The target was a rhodanese domain-containing protein from the diatom Phaeodactylum tricornutum: MQSLLADLDTNGRGKTRTVALDVRSPAEVSQTGPLSPSVITFPLNLIQEGAFAMPEKEFQKKYGIAKPLPDERLVFSCKSGMRAGMAADIAAKAGYKNVVVYPGGSAEWF

The starting design was a minibinder of 74 residues: DRRRIYVIRIRRGDYDLIFVKERGEDGSKRYSIYTSGGYEVLFSKIKSLVEFLKDFFGMSEEEVDKIVKIIKEN

The predicted pose of the binder on its target:
């Protein structure tokens, strides 16, 4: 995970073809800080409510980032893995073809 | 390049789970689970793999202990 986030921080989403989402609540992320500057806080409840089902323009308008493309690498993290696993399950069913879960947080990977 | 060892394949509920052990050229180890749900789960530590199996897949201590033994033997 460290090398993945370092690459994302250095080269950006366009070159790495990677979107990293922390599915913890904003309060949790605020308490610990993000895993890296490039990790986007995207709480699980948004995914459960159908974020990946909405059109690209609506996604961008609502969340302020370009909707992840099906061929981009979609990386989920949380504290213990439960929420990231649930998010990954939903994303794979929505058609994302390259989904990765890092269930351990800062303590495992940093 | 990473060396991958396919350790075991098990069925848990609606999922097929493939357990993989990986070694990098620098000697780093990592563990992964490939799921029939279409995603992979990555771990640097067996302890984290154990916790995920119990929490996400609802495995018992006994079930997890059997899997861990096989991972360590390979």
């Amino acid at each position: 995970m460290q090398s993945l986030l370092a690459d994302l921080d250095t080269n950006g989403r366009g070159k790495t073809r990677t979107v990293a989402l922390d599915v913890r609540s904003p309060a949790e992320v605020s308490q610990t800080g993000p895993l890296s500057p490039s990790v986007i806080t995207f709480p699980l409840n948004l995914i459960q409510e159908g974020a990946f089902a909405m059109p690209e323009k609506e996604f961008q308008k609502k969340y302020g980032i370009a909707k992840p493309l099906p061929d981009e690498r979609l990386v989920f993290s949380c504290k213990s893995g439960m929420r990231a696993g649930m998010a990954a399950d939903i994303a794979a069913k929505a058609g994302y073809k390259n989904v990765v879960v890092y269930p351990g947080g800062s303590a495992e990977w940093f | 390049d990473r060396r991958r060892i396919y350790v075991i394949r098990i069925r848990r509920g609606d999922y097929d789970l493939i357990f993989v052990k990986e070694r990098g050229e620098d000697g780093s180890k990592r563990y992964s689970i490939y799921t029939s749900g279409g995603y992979e789960v990555l771990f640097s530590k067996i302890k984290s793999l154990v916790e995920f199996l119990k929490d996400f897949f609802g495995m018992s201590e006994e079930e997890v202990d059997k899997i861990v033994k096989i991972i360590k033997e390979n």

All structures here were predicted, and every outcome was computed from their interfaces rather than measured.

The site comprised a target strand, Val99 to Tyr102, the following Pro103, a helical face from Met82 to Ala92, and Glu108 on another helix. The binder's fourth strand paired with the target strand through the backbones of Glu40 and Leu42, while its Tyr39 lay against target Ala88, Asp89 and Val99. From the binder's first helix, Phe52 met target Gly81 and Pro103, and Phe56 covered Met82, Gly85 and Met86. Hydrogen bonds joined binder Tyr15 to target Asp89, and binder Ser44 and Ser48 to target Glu108.

The first variant changed binder Tyr39 to Phe and Leu42 to Ile, and predicted affinity was higher. Phe39 kept the tyrosine's contacts and added target Val101. Ile42 retained the backbone pairing and the contact with target Val100, but gave up Tyr102 and Trp109. A ring without a hydroxyl may have suited the valines, and β-branched isoleucine favors strands, though neither edit was tested alone. This became the working design.

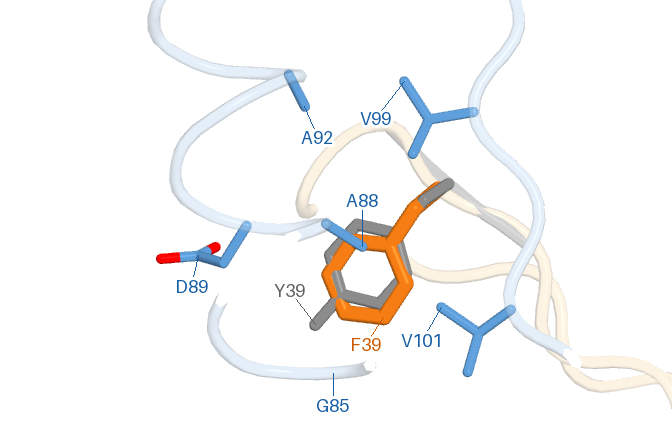
Binder Tyr39 to Phe, with the old side chain gray, the new one orange, and target residues including Ala88, Asp89, Val99 and Val101 blue. In every panel, a dashed line is a polar contact in that particular model; the text goes by what most predictions agree on, which may be fewer bonds.

With Gly38 to Val and Ile42 to Met, computed binding went down sharply. Val38, like the glycine, only grazed the target, and Met42 kept the isoleucine's partners. The contacts did not explain the loss.

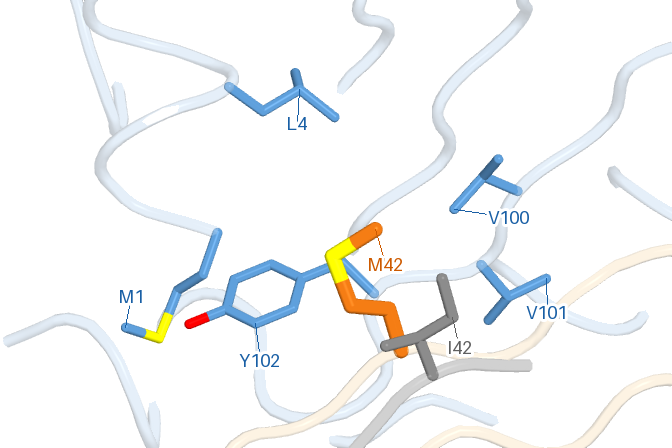
Binder Ile42 to Met beside target Val100, Val101 and Tyr102.

Glu40 to Ile with Phe56 to Arg had a negative predicted effect. Strand pairing survived at position 40, but Arg56 merely brushed target Asp89, whereas the ring had covered Met82, Gly85 and Met86. Binder Phe52 also lost target Pro103. The lost nonpolar contact probably outweighed gains elsewhere, including a hydrogen bond from binder Arg30 to target Tyr102.

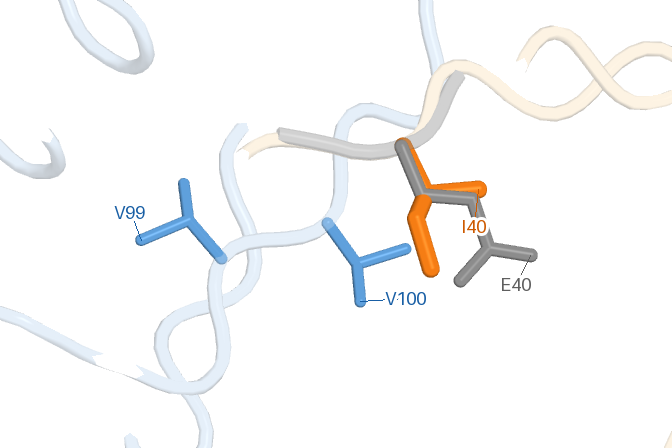
Binder Glu40 to Ile with target Val99 and Val100.

A variant carrying Glu40 to Gln and Phe52 to Glu was far inferior by the score. It could not be placed reliably on the target. In the working design, Phe52 rested on target Gly81, Gly85 and Pro103, a surface that would presumably offer a buried carboxylate little compensation for shedding its water.

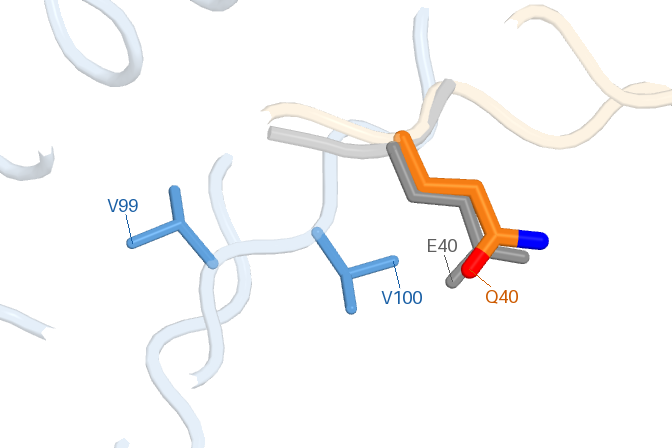
Binder Glu40 to Gln near target Val99 and Val100, with the variant overlaid on the working design's pose.

Predicted affinity was much lower for Gly37 to Asn with Asp55 to Leu. Asn37 formed a hydrogen bond to target Asp89, and Leu55 settled against Met82, where both original residues had made only glancing contact. These apparent gains left the decline unexplained.

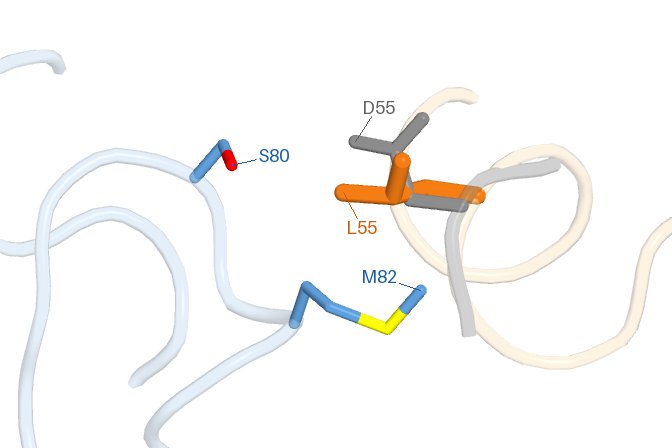
Binder Asp55 to Leu beside target Ser80 and Met82.

Changing Phe39 to Ala and Glu40 to Arg sent computed binding far down, and the modelled arrangement became uncertain. A methyl group could hardly replace a ring spanning target Ala88, Asp89, Val99 and Val101, although the charge reversal at binder position 40 may also have mattered.

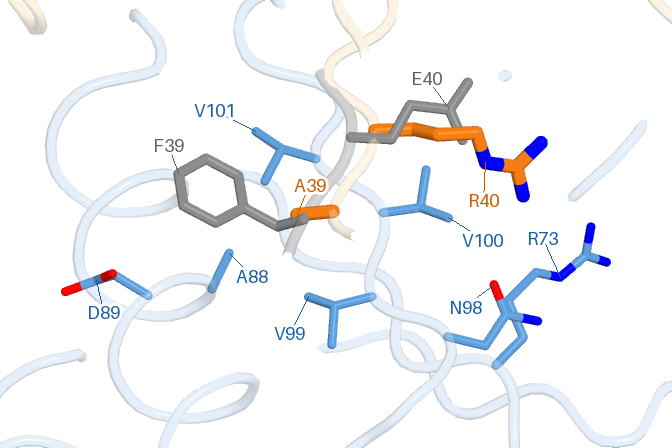
Binder Phe39 to Ala and Glu40 to Arg among target Arg73, Ala88, Asp89, Val99 and Val101.

For Glu40 to Trp with Asp55 to Val, the predicted effect was strongly negative. No dependable complex emerged. Glu40 had paired with the target through its backbone, and Asp55 had skimmed target Ser80 and Met82. Added bulk or the removal of acidic groups might have been responsible.

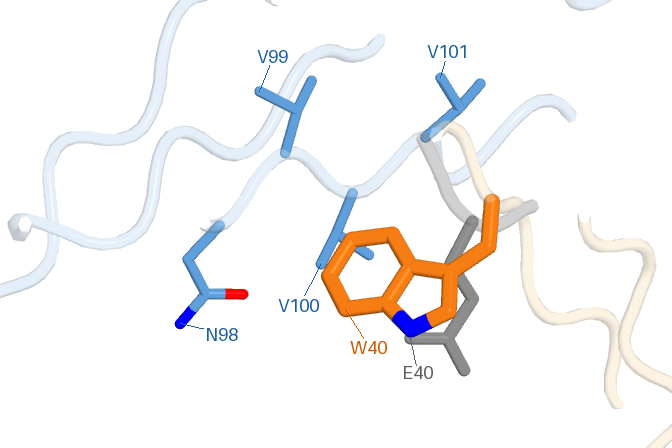
Binder Glu40 to Trp near target Asn98 to Val101, superimposed on the working design's pose.

Ile42 to Tyr with Ser44 to Tyr gave much lower predicted affinity and left the binder's position unresolved. Ile42 had lain against target Val100, and Ser44 had hydrogen-bonded to Glu108. Large rings may have crowded this end of the paired strands.

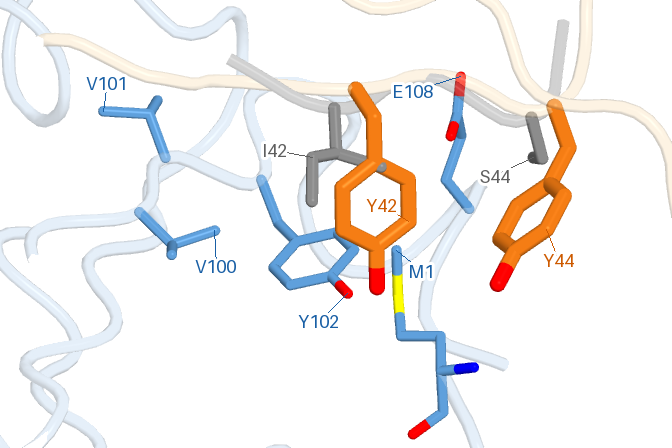
Binder Ile42 to Tyr and Ser44 to Tyr, overlaid on the working design's pose, with target Val100, Tyr102 and Glu108.

Computed binding went down steeply after Ser48 to Leu and Phe52 to Leu, with no trustworthy placement. Leucine could not reproduce the hydrogen bond from Ser48 to target Glu108, and it may have fitted the target's glycines and Pro103 less well than the flat ring of Phe52.

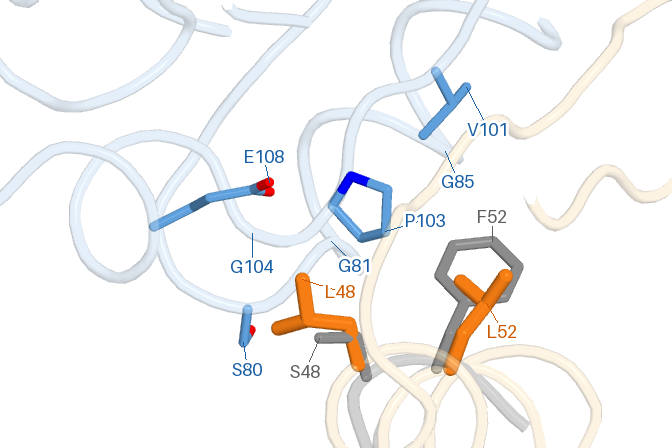
Binder Ser48 to Leu and Phe52 to Leu with target Gly81, Gly85, Pro103 and Glu108.

The combination of Tyr15 to Asn and Phe52 to Met was markedly inferior by the score. Asn15 lost the hydrogen bond to target Asp89, while Met52 kept Pro103 but left Gly81 and Gly85. Glycines expose the backbone, which a broad aromatic face probably covered better than a flexible chain, though either edit could have caused the decline.

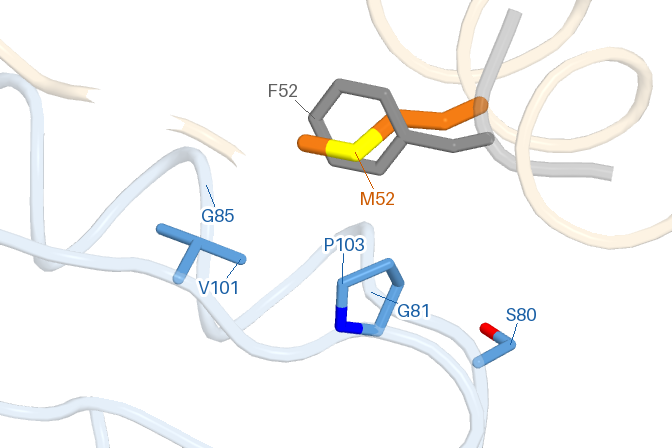
Binder Phe52 to Met near target Gly81, Gly85 and Pro103.

Ile42 to Thr with Phe52 to Tyr had a large negative predicted effect, and no reliable contacts could be read. Each edit introduced a hydroxyl where a nonpolar side chain had met the target, at Val100 and at the glycine and proline patch respectively. Burying either may have been costly.

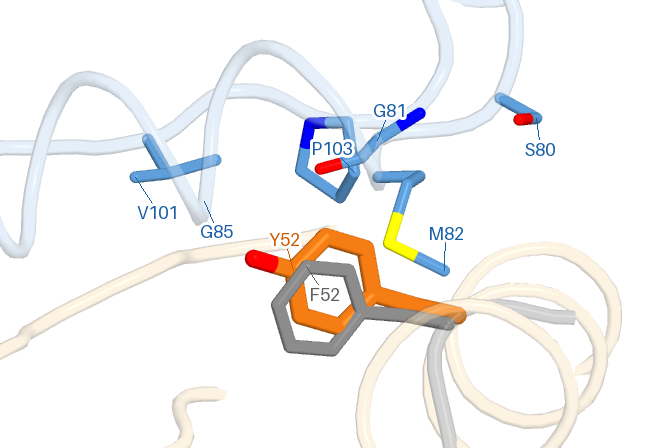
Binder Phe52 to Tyr, superimposed on the working design's pose, with target Gly81, Gly85 and Pro103.

With Glu40 to Thr and Phe43 to Ala, computed binding went up. Thr40 preserved the backbone bonds to target Val99 and Val101, while Ala43 surrendered most of the ring's contact with Pro103. Target Val101 now met binder Phe52 instead of Val41, and binder Asp26 gained a hydrogen bond to target Ser3. Threonine's preference for strands, or room made by alanine, may have let the interface settle differently. Both edits entered the working design.

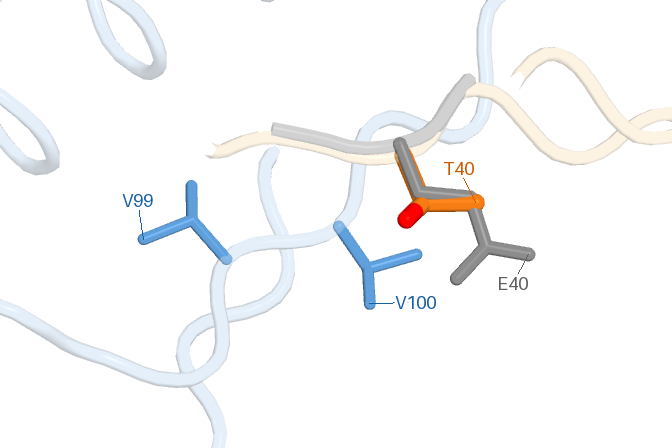
Binder Glu40 to Thr beside target Val99 and Val100.

Gly37 to His with Lys54 to Arg produced higher predicted affinity. His37 both lay against target Asp89 and hydrogen-bonded to it, where glycine had scarcely reached. Position 54 made no persistent contact before or after, and binder Phe56 regained contact with target Met82. Histidine was the likelier contributor, but it was not isolated, and the Asn37 variant had shown that a bond to Asp89 did not guarantee improvement. Both edits were carried forward.

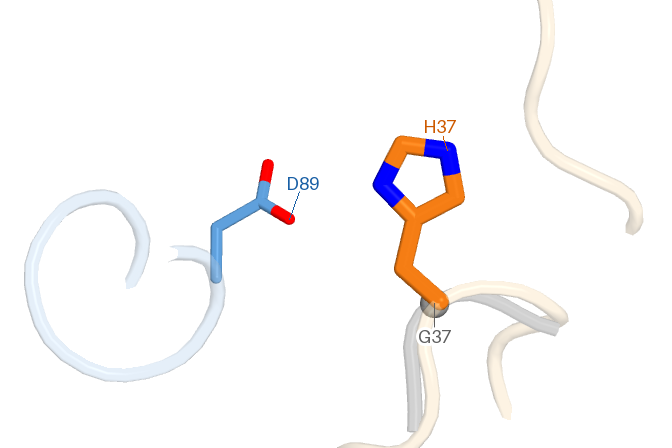
Binder Gly37 to His with target Asp89.

The predicted effect of Lys45 to Thr with Leu49 to Phe was negative. Thr45 gained a hydrogen bond to target Glu108, but those from binder Tyr15 to target Asp89 and from binder Asp26 to target Ser3 disappeared. Neither residue at position 49 engaged the target consistently, so any influence there was probably indirect.

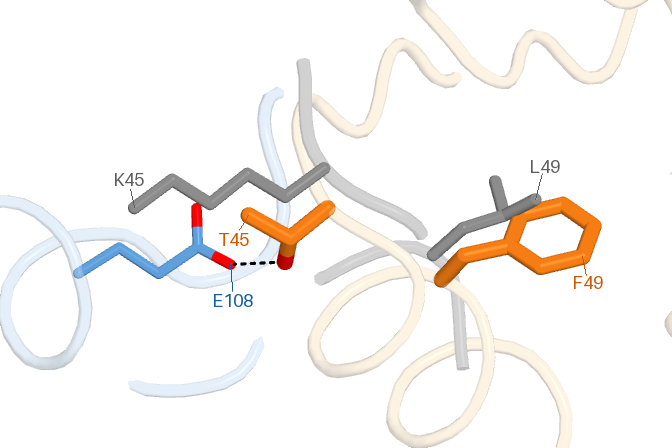
Binder Lys45 to Thr and Leu49 to Phe with target Glu108.

Ser44 to Gly with Ile70 to Val left computed binding essentially unchanged. Ser44 by then had no lasting target contact, whereas the Gly44 backbone bonded to target Glu108, against which binder Lys45 also rested. Position 70 stayed out of the interface. The edits were not retained.

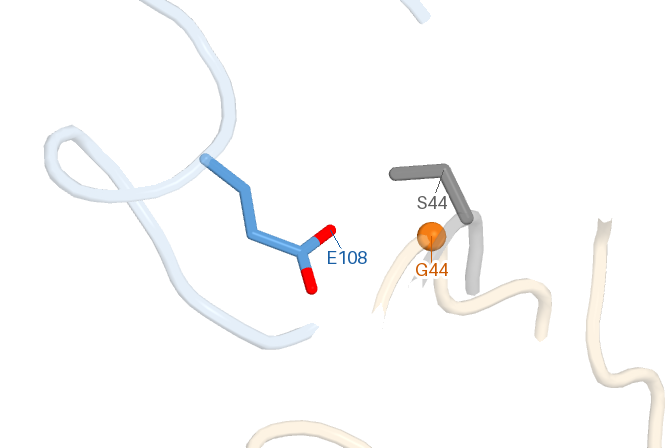
Binder Ser44 to Gly near target Glu108.

A variant with Tyr6 to Arg and Tyr15 to Phe was about level with the working design by the score. Position 6 had no regular target partner in either form. Phe15 lost the hydrogen bond to target Asp89, which suggested that this bond was dispensable, perhaps because binder His37 engaged the same residue. The working design stood.

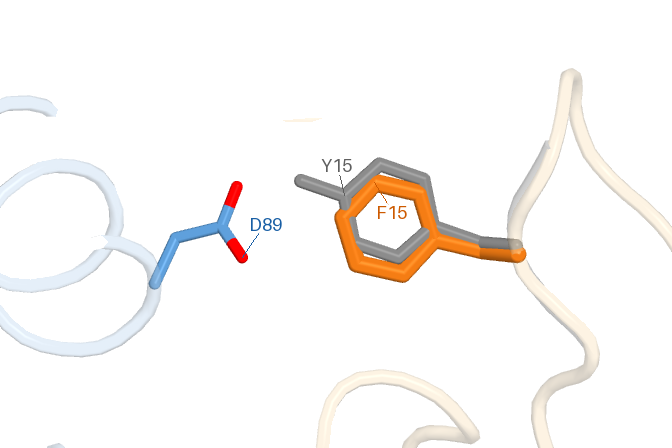
Binder Tyr15 to Phe beside target Asp89.

The best design overall combined Gly37 to His, Tyr39 to Phe, Glu40 to Thr, Leu42 to Ile, Phe43 to Ala and Lys54 to Arg. It was far superior to the start by the score, and its interface was modelled with confidence.

Its sequence was: DRRRIYVIRIRRGDYDLIFVKERGEDGSKRYSIYTSHGFTVIASKIKSLVEFLRDFFGMSEEEVDKIVKIIKEN

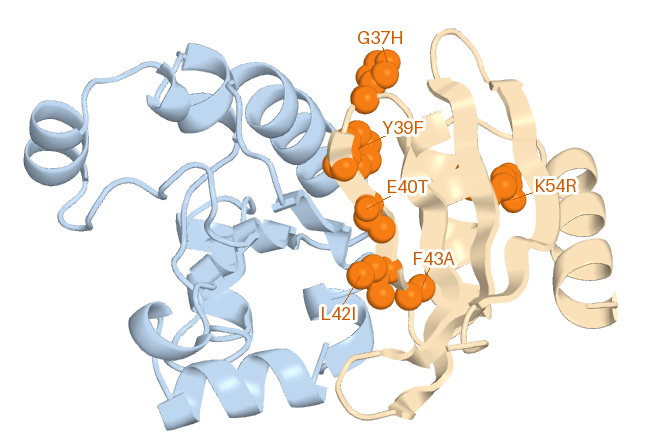
The final complex, with the target pale blue, the binder pale orange and the side chains that differ from the start as orange spheres.

For this target, the predictions favored a binder strand pairing with target Val99 and Val101, with β-branched Thr40 and Ile42 supplying the backbone bonds. Aromatic side chains covered the surrounding surface: binder Phe39 on target Ala88, Asp89 and the paired valines, Phe52 on Gly81, Gly85, Val101 and Pro103, and Phe56 on Met82, Gly85 and Met86. Alanine sufficed at binder position 43. Polar contacts completed the favored interface, from binder His37 to target Asp89, Asp55 to Ser80 and Asp26 to Ser3, whereas extra bonds to target Glu108 brought no net computed gain.

The predictions disfavored every variant that replaced binder Phe52, as well as those that removed the ring at 39 or 56, put Met, Tyr or Thr at 42, or made 55 hydrophobic. Because the edits came in pairs, each of these preferences remained an inference.